# An antibody Fv against a Lactobacillus SLAP domain

A loop lysine, flanked by an asparagine and an aspartate, marked the site where the starting antibody Fv met its target, a SLAP domain-containing protein from Lactobacillus. The neighbouring strands carried arginines and aromatic side chains.

Target sequence: MLDNAKVYRIKGGRFYRIGKNRFVKVGNVEKFTIQINMHATIAGRKNRKVHVSNSNGKHINKYVIAGHNYRFDRKKVIKGEVYYRIANKDQWIKENKLIFK

Starting design: VH: QVQLVQSGAEVKKPGASVKVSCKASGYTFTDYGMNWVRQAPGQGLEWIGWISASEGDKKYNEKFKGRVTMTRDTSISTAYMELSRLRSDDTAVYYCATVYNDYGIDEYYWGQGTLVTVSS VL: DIQMTQSPSSLSASVGDRVTITCKASQNISSFLAWFQQKPGKAPKALIYSASKLASGVPSRFSGSGSGTDFTLTISSLQPEDFATYYCQQDWDVPFTFGQGTKLEIK

Backbone model:
């Protein structure tokens, strides 16, 4: 199923965290995929390379640059982490790599 | 060598439908979504919509909502745009286009265009 | 919808001239703007993305500037192959609208 994903055990159920005080059952992950239109800056030292992930949360041999601004058109939970999709690229970035304004 | 190859020109009567294909090569198809854009003779560019290659979700220009359907077949790296209930003002060249990202640099690739002519 | 208004609609210029084309958005689009060149019978070709970043393989005589609502494409020394129609496009919000185009003709 999900390797190395943080799993929370709540009242005998298995959950992924999808926000502050928000959880989803392991079997319901896809139900929290949401269409959005948000803009954010890639976090980190200026010009640092930040790897992107495919739709399954696996790093691919592509990256974005910290300090650059991108538009995001979808978000979902993958293995307990919230990911945002770069618009028009089918490429996903973890929420903790983003600075929203 | 990213390449987008579109299906050939079509002539249609008003009220018919057309389905244009766009076969991608030279990159991992599911890493990038596909845009569709049209251009009527002597006119500017008009964005029709976008489809995710991996997820299959779509975003349509409201002008075409209800008449346009975008699909893709990931097994043959091909995107499709179908426009129904054609009118004479749908005569245009239809383009597919993708934005390929290589190490943080955006590169734009366009298909060769498909002329769709709608006439009685 | 975000309207993109280009100026001028057409212009005539000579080889070697400095040419400036502007694009105005009906609302703030930050730097989410691209410039395209199109020659008759051909698909558009990207010149500038993110308002000011030069696309791969594009000559350095092309440059873009601006943010917010006002954007400029500059050709520092016009070459014979630069006679074409130029379009801006915003990618801030759907629909991703184009400007009406600017036709650049030889004088």
């Amino acid at each position: 199923m999900l390797d190395n994903a943080k799993v929370y055990r709540i009242k005998g159920g298995r959950f992924y965290r999808i926000g502050k005080n928000r959880f989803v059952k392991v079997g319901n992950v896809e139900k929290f995929t949401i269409q959005i239109n948000m803009h954010a800056t890639i976090a980190g030292r200026k010009n640092r390379k930040v790897h992107v992930s495919n739709s399954n949360g696996k790093h691919i041999n592509k990256y974005v640059i910290a300090g650059h601004n991108y538009r995001f058109d979808r978000k979902k939970v993958i293995k307990g982490e919230v990911y945002y999709r770069i618009a028009n690229k089918d490429q996903w970035i973890k929420e903790n790599k983003l600075i929203f304004k | 060598q990213v390449q987008l190859v579109q299906s050939g020109a079509e002539v249609k009567k008003p009220g018919a439908s057309v389905k244009v294909s766009c076969k991608a090569s030279g990159y991992t198809f599911t890493d990038y979504g596909m845009n569709w854009v049209r251009q009527a003779p002597g006119q500017g560019l008009e964005w029709i919509g976008w489809i995710s290659a991996s997820e299959g979700d779509k975003k349509y220009n409201e002008k075409f909502k209800g008449r346009v359907t975008m699909t893709r077949d990931t097994s043959i790296s091909t995107a499709y745009m179908e426009l129904s209930r054609l009118r004479s003002d749908d005569t245009a060249v239809y383009y597919c286009a993708t934005v390929y990202n290589d190490y943080g640099i955006d590169e734009y690739y366009w298909g060769q265009g498909t002329l769709v002519t709608v006439s009685s | 919808d975000i309207q993109m208004t280009q100026s001028p609609s057409s212009l005539s210029a000579s080889v070697g001239d400095r040419v400036t084309i502007t694009c105005k958005a009906s609302q703030n689009i930050s730097s989410f703007l691209a410039w395209f060149q199109q020659k008759p019978g051909k698909a558009p070709k990207a010149l500038i993305y993110s308002a000011s970043k030069l696309a791969s393989g594009v000559p350095s005589r092309f440059s873009g500037s601006g943010s917010g609502t006002d954007f400029t494409l500059t050709i520092s020394s016009l070459q014979p192959e630069d006679f074409a129609t130029y379009y801006c496009q915003q990618d801030w919000d759907v629909p991703f609208t184009f400007g009406q185009g600017t036709k650049l003709e030889i004088k």

All structures were computed, as was every judgement of whether a mutation strengthened, weakened or maintained binding; nothing was measured. Numbering ran sequentially along each chain and followed no antibody scheme. Each design was built on the best one so far, the incumbent.

## CDR-H2 and the target's arginines

The first design carried heavy-chain Asp57Ile. The aspartate had rested against target Arg74 and formed salt bridges with Arg74 and Arg85. Predicted binding was weaker, and the starting design remained the incumbent. The variant could not be placed reliably on the target, so its contacts were unknown, but a hydrocarbon side chain presumably left the arginines without their counter-charge.

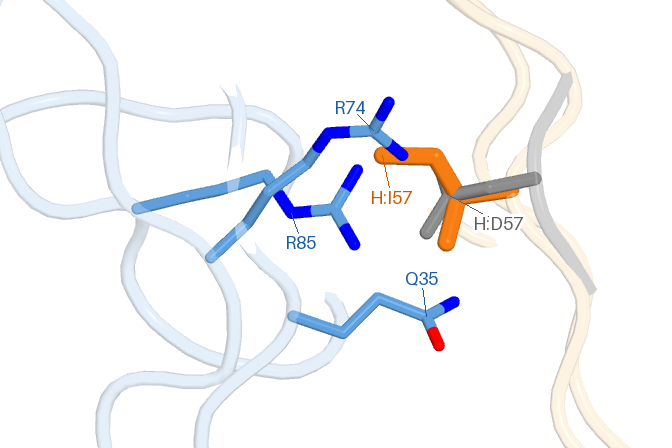
Heavy-chain Asp57Ile laid onto the earlier design's pose, with the old side chain gray, the new one orange, and target Gln35, Arg74 and Arg85 blue. Here and below, any dashes link polar atoms that lie close in one sampled model; a bond that most other predictions lack is treated as absent in the text.

Heavy-chain Asp57Gln replaced the same salt-bridging aspartate with a longer, neutral amide. This design ranked worse than the incumbent. It too lacked a trustworthy pose, though the result suggested that polarity alone could not stand in for a negative charge.

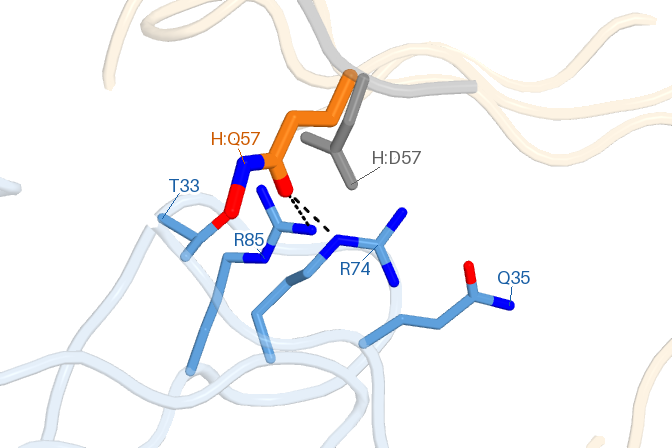
Heavy-chain Asp57Gln with target Thr33, Gln35, Arg74 and Arg85.

## Around target Lys89 and His68

The next design paired heavy-chain Asn101Ser in CDR-H3 with light-chain Lys53Arg in CDR-L2. The asparagine had leaned on target Lys89, while the light-chain lysine had no lasting partner. Predicted binding was stronger, and both mutations entered the incumbent.

Ser101 lay against target Tyr70 and hydrogen-bonded to Tyr70, Lys89 and, through its backbone, Gln91. Arg53 packed against target His68 and hydrogen-bonded to it. Further hydrogen bonds appeared to target Asn88 and Arg71. The small serine may have fitted more closely while the arginine reached farther, but neither was tested alone.

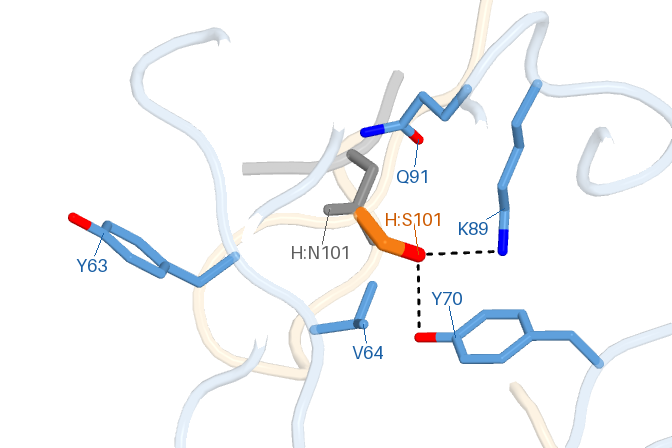
Heavy-chain Asn101Ser with target Tyr70, Lys89 and Gln91.

In CDR-H1, heavy-chain Tyr32Gln removed a ring that sat against target Gln91 in the incumbent. The design ranked better and was carried forward. The glutamine only grazed target Lys62, Lys89 and Asp90, so its contacts did not explain the gain. A flexible amide may simply have been easier to accommodate among these charges.

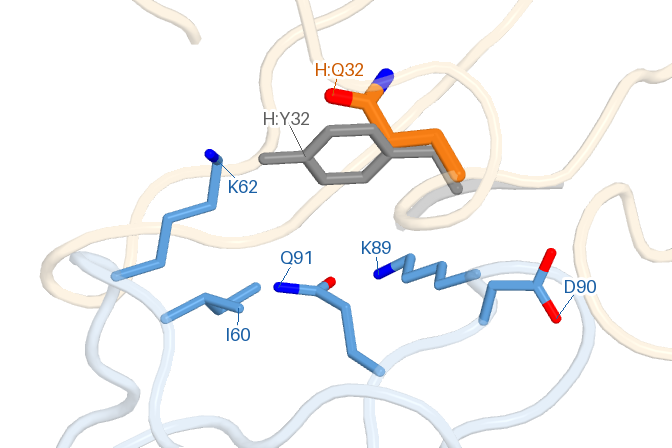
Heavy-chain Tyr32Gln with target Lys62, Lys89, Asp90 and Gln91.

## Beside target Lys62 and Tyr63

Heavy-chain Asp102Glu lengthened a CDR-H3 acid that had lain along target Lys62 and hydrogen-bonded to the backbone of Tyr63. Predicted binding was far weaker. The glutamate scarcely met Tyr63, and heavy-chain Ser101 lost its packing against target Tyr70, although heavy-chain Gly104 gained a backbone hydrogen bond with Tyr63. Since the charge was unchanged, the extra methylene probably spoiled a fit that depended on aspartate's length.

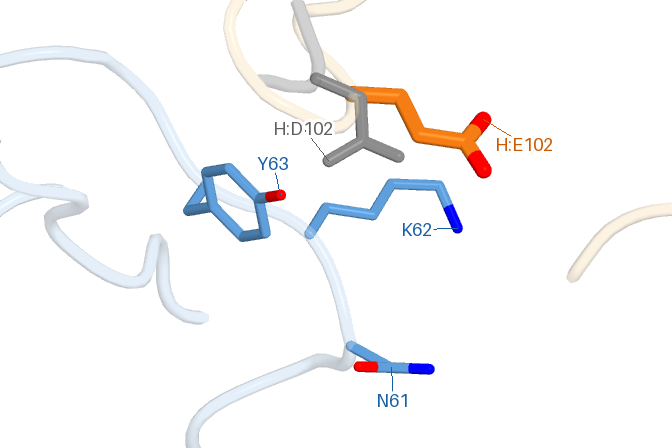
Heavy-chain Asp102Glu with target Asn61, Lys62 and Tyr63.

Heavy-chain Asp31Glu and Asp102Tyr came together. Asp31, in CDR-H1, had touched target Ile60, and Asp102 had held target Lys62 and Tyr63. The pair ranked worse. Glu31 kept Ile60 and added a salt bridge to Lys62, but Tyr102 found no stable contact, and heavy-chain Ser101 lost contacts with target Tyr70 and Gln91. Losing the aspartate at 102 again seemed to unsettle CDR-H3, though the two effects could not be separated.

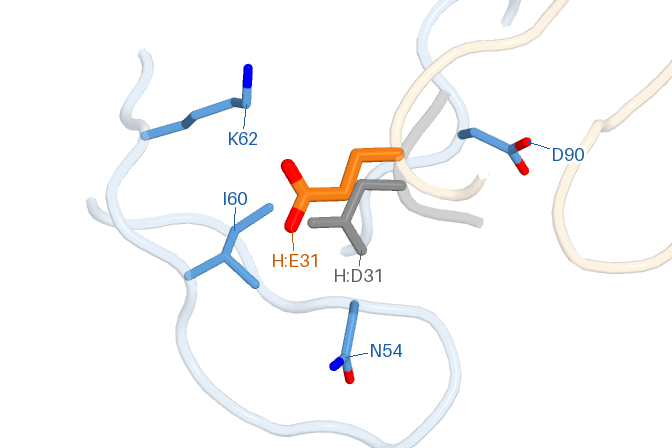
Heavy-chain Asp31Glu with target Asn54, Ile60, Lys62 and Asp90.

## The basic patch and the Asn88 to Asp90 loop

Another design combined heavy-chain Glu55Leu in CDR-H2 with Tyr100Met in CDR-H3. The glutamate had formed salt bridges with target Arg74 and Lys76 and touched Ser55 and Trp92; the tyrosine had rested on target Lys62. Predicted binding came out weaker. Leu55 retained only Trp92, and Met100 merely brushed target Lys62, Lys89 and Gln91. A new hydrogen bond from heavy-chain Ser54 to target Ser55 apparently could not offset the lost charge pairing, the looser packing, or both.

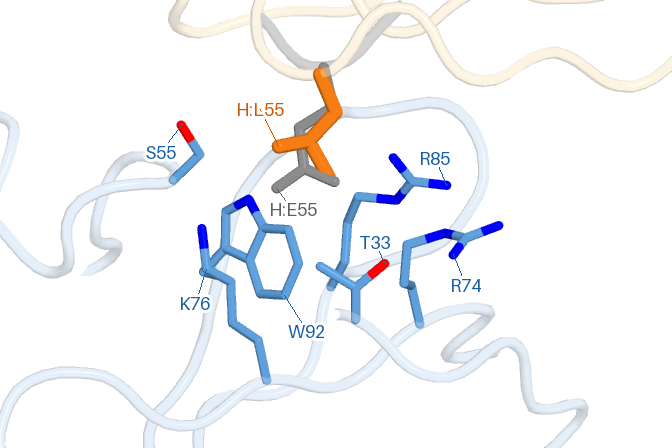
Heavy-chain Glu55Leu with target Ser55, Arg74, Lys76 and Trp92.

Heavy-chain Ser52Lys changed a small CDR-H2 residue that had hydrogen-bonded to target Asp90. It ranked far worse, and no dependable pose emerged. Lysine could in principle pair with an aspartate, but here it was probably too long and brought positive charge close to target Arg74 and Arg85.

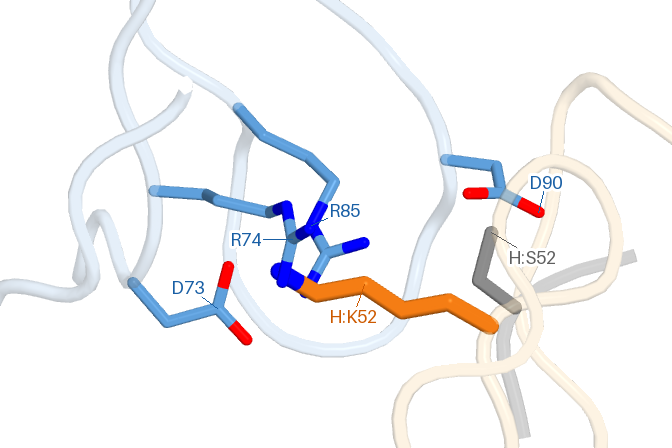
Heavy-chain Ser52Lys laid onto the earlier design's pose, with target Asp73, Arg74, Arg85 and Asp90.

At the base of CDR-H3, heavy-chain Val99Leu enlarged a side chain that had packed against target Lys89. The result was weaker predicted binding. Leucine reached both Asn88 and Lys89, and new hydrogen bonds formed elsewhere to target Lys62 and Gln91. However, heavy-chain Trp50 lost its bond to the Asn88 backbone, and heavy-chain Ser101 lost contacts with target Tyr70 and Gln91. The added bulk likely displaced well-seated neighbours.

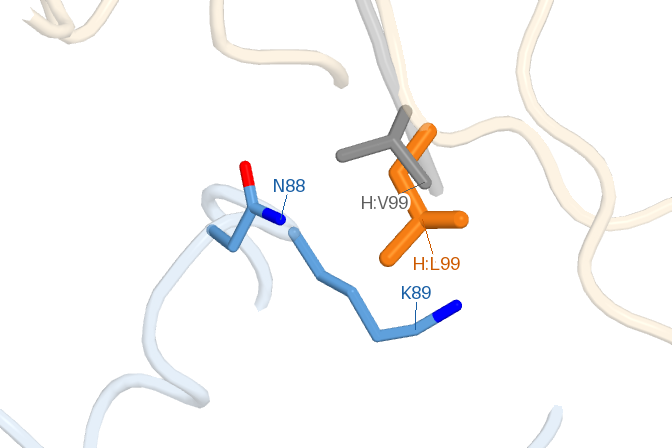
Heavy-chain Val99Leu with target Asn88 and Lys89.

Heavy-chain Asp106Asn turned the CDR-H3 acid that formed a salt bridge with target Lys89 into an amide. This design ranked far worse than the incumbent. Asparagine still hydrogen-bonded to the lysine; meanwhile heavy-chain Trp50 gained packing against it, and heavy-chain Lys59 lost packing against target Asp73. With the shape nearly unchanged, the missing charge was the likeliest cause.

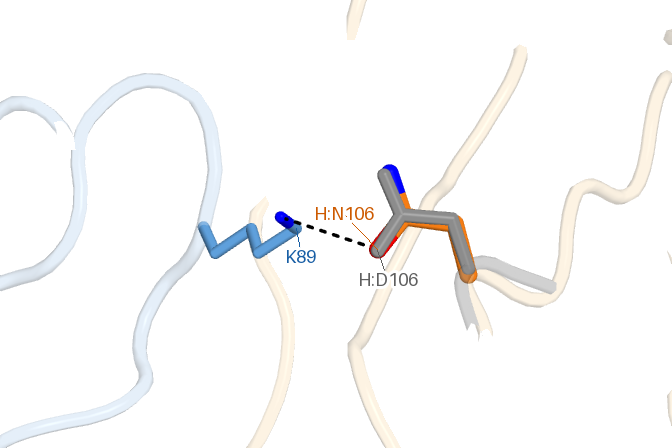
Heavy-chain Asp106Asn with target Lys89.

Heavy-chain Gly33Pro in CDR-H1 was tried with Ser54Glu in CDR-H2. The glycine had only skimmed target Lys89 and Asp90, and the serine had hydrogen-bonded to Asp90. Binding was predicted to be much weaker. Proline pressed against target Asn88, Lys89 and Asp90, while Glu54 bonded to target Ser55 instead. Among other shifts, heavy-chain Trp50 lost its packing and backbone bond with Asn88. Crowding at 33, a lost partner for Asp90, or both could have been responsible.

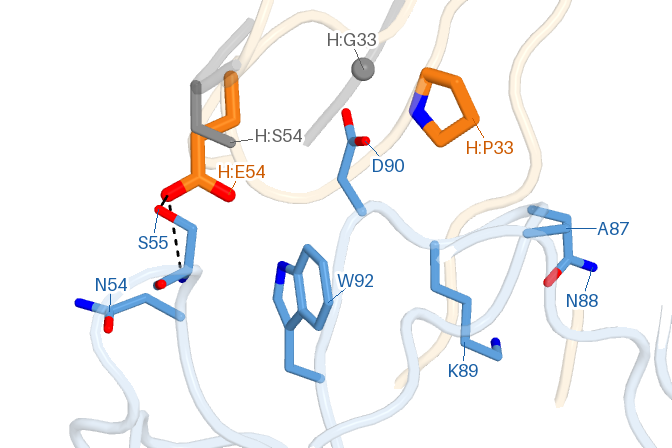
Heavy-chain Ser54Glu and Gly33Pro with target Ser55, Asn88, Lys89 and Asp90.

## Target Tyr63 and the heavy-chain loops

Heavy-chain Gly33Leu altered the same glycine, this time alongside heavy-chain Tyr103Leu. The CDR-H3 tyrosine had packed against target Lys49 and Tyr63 and shared a backbone-to-backbone hydrogen bond with Tyr63. The combination ranked far worse. Leu103 preserved all those contacts, whereas Leu33 lodged against target Asn88 and Asp90, and heavy-chain Trp50 again lost contacts with Asn88. The resemblance to the proline design pointed to crowding at 33, though no design isolated it.

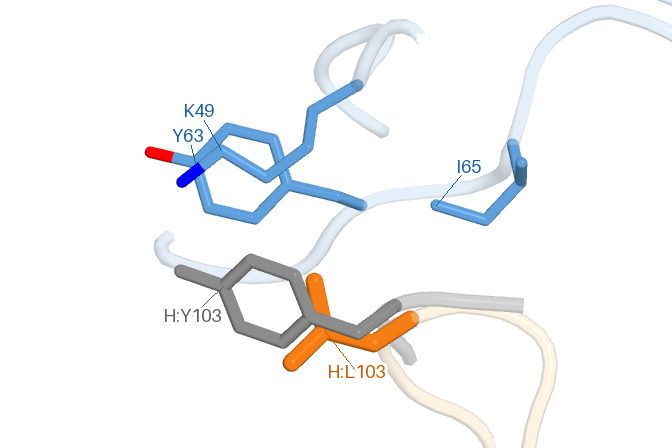
Heavy-chain Tyr103Leu with target Lys49, Tyr63 and Ile65.

Heavy-chain Tyr103His put a smaller ring where the tyrosine had met target Lys49 and Tyr63. Predicted binding grew stronger, making this the incumbent. Histidine kept the packing and backbone bond with Tyr63 but no longer touched Lys49. That contact thus seemed dispensable, although no new interaction accounted for the improvement.

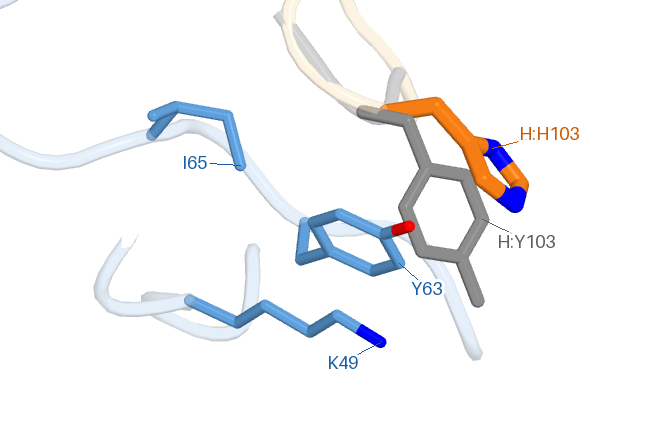
Heavy-chain Tyr103His with target Lys49, Tyr63 and Ile65.

## CDR-L3 and target Arg71

Light-chain Asp93Asn neutralized an aspartate that, in the incumbent, formed a salt bridge with target Arg71. The design ranked about the same and was not adopted. Asparagine hydrogen-bonded to target Asn37 instead, so one polar contact may have compensated for another.

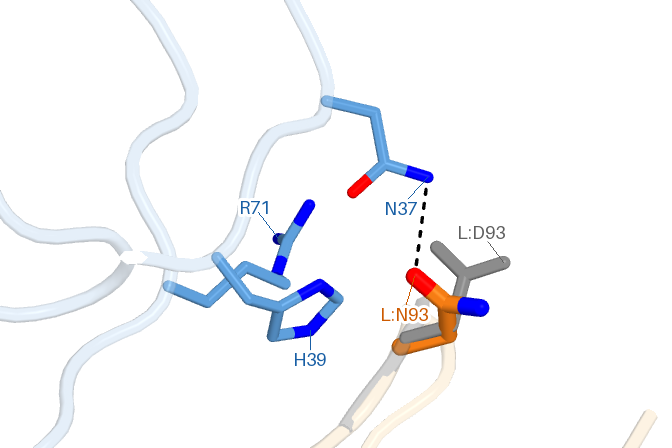
Light-chain Asp93Asn with target Asn37, His39 and Arg71.

Heavy-chain Ala53His in CDR-H2 accompanied light-chain Phe96Ile. The alanine's backbone had hydrogen-bonded to target Asp90, and the phenylalanine had rested on target Asn88. This design ranked better, and both mutations were kept. His53 maintained the backbone bond, while Ile96 made only glancing contact with target Arg71 and Asn88. Light-chain Asp91 gained a backbone hydrogen bond to Arg71, but the heavy chain gave up some hydrogen bonds to Asn88 and Asp90. These exchanges did not clearly explain the gain, and neither mutation could be credited alone.

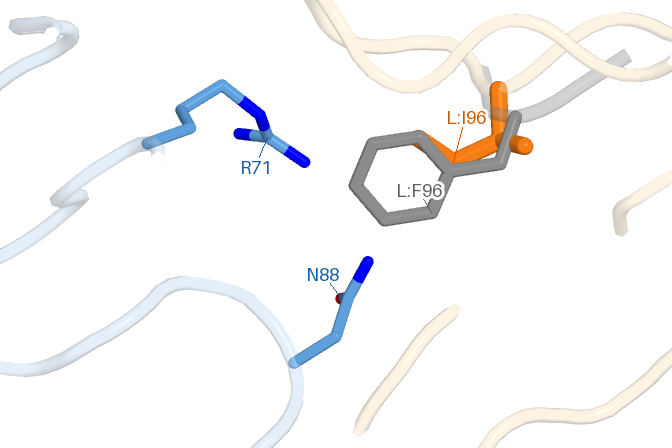
Light-chain Phe96Ile with target Arg71 and Asn88.

## Heavy-chain position 57 and CDR-H3

Heavy-chain Asp57Gly was combined with heavy-chain Ser101His. The aspartate had bridged target Arg74 and Arg85, and the serine had engaged target Tyr70, Lys89 and Gln91. Predicted binding was far weaker than the incumbent's. Glycine made no sustained contact, and heavy-chain Glu55 slipped off target Trp92. His101 touched target Val64, Tyr70 and Lys89 and bonded to Tyr70 and Gln91, but no longer to Lys89. Given the earlier results at 57, the missing acid probably contributed; the histidine's share was unresolved.

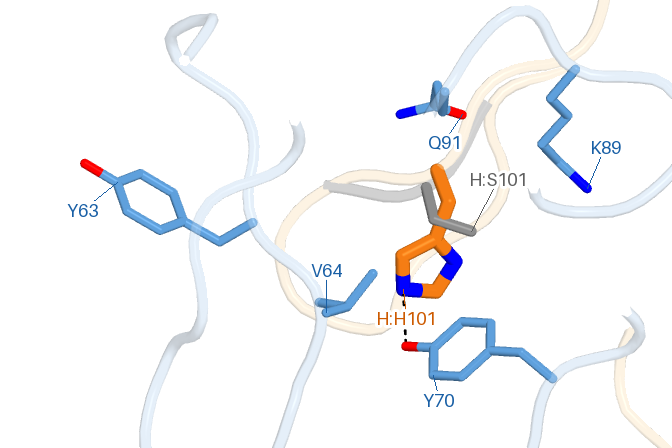
Heavy-chain Ser101His with target Val64, Tyr70, Lys89 and Gln91.

Heavy-chain Asp57Asn and Asp102Thr replaced the acids that had met target Arg74 and Arg85, and target Lys62 and Tyr63, respectively. The design ranked worse. Asn57 still lay against Arg74 and hydrogen-bonded to Arg85, but the salt bridges were gone, and Thr102 had no consistent partner. Heavy-chain Glu55 switched its salt bridge from Arg74 to Arg85. Either mutation could have been costly, as every other design that replaced one of these aspartates had also lost ground.

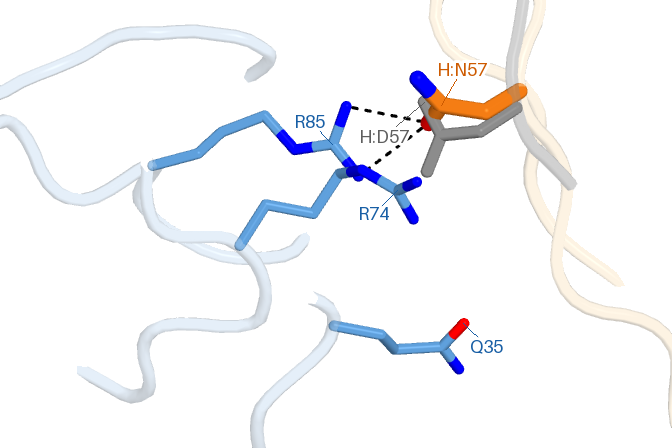
Heavy-chain Asp57Asn with target Gln35, Arg74 and Arg85.

## The whole interface

The best design was the one that introduced heavy-chain Ala53His and light-chain Phe96Ile, on top of heavy-chain Tyr32Gln, Asn101Ser and Tyr103His and light-chain Lys53Arg. It ranked far better than the start, and its interface was predicted with confidence.

Final design: VH: QVQLVQSGAEVKKPGASVKVSCKASGYTFTDQGMNWVRQAPGQGLEWIGWISHSEGDKKYNEKFKGRVTMTRDTSISTAYMELSRLRSDDTAVYYCATVYSDHGIDEYYWGQGTLVTVSS VL: DIQMTQSPSSLSASVGDRVTITCKASQNISSFLAWFQQKPGKAPKALIYSASRLASGVPSRFSGSGSGTDFTLTISSLQPEDFATYYCQQDWDVPITFGQGTKLEIK

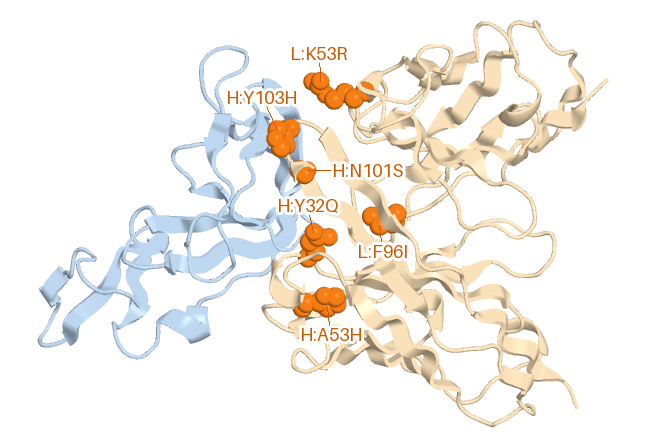
The final complex, with the target pale blue, the binder pale orange, and side chains that differ from the start as orange spheres.

Against this basic surface, the predictions favored precisely placed heavy-chain acids: Asp106 opposite target Lys89, Asp57 opposite Arg74 and Arg85, and the short Asp102 beside Lys62 and the Tyr63 backbone. Heavy-chain Glu55, facing target Arg74 and Lys76, probably belonged with them, whereas the charge on light-chain Asp93 appeared optional.

Around the target's Asn88 to Asp90 loop, they favored compact heavy-chain residues beside the broad ring of Trp50: Ser52 and Val99 and, on the evidence of paired mutations, Gly33, Ser54 and Ser101. Glutamine at heavy-chain 32 and histidine at 103 were preferred to tyrosine. Light-chain Arg53, light-chain Ile96 and heavy-chain His53 were favored only as members of pairs, while light-chain Phe32, Asp91 and Trp92 covered the region of target His39 and Arg71 and were never varied.

The predictions argued against neutralizing the heavy-chain acids, lengthening Asp102, placing lysine at heavy-chain 52, or pushing bulkier side chains into the target's Lys89 loop, even where that created new contacts.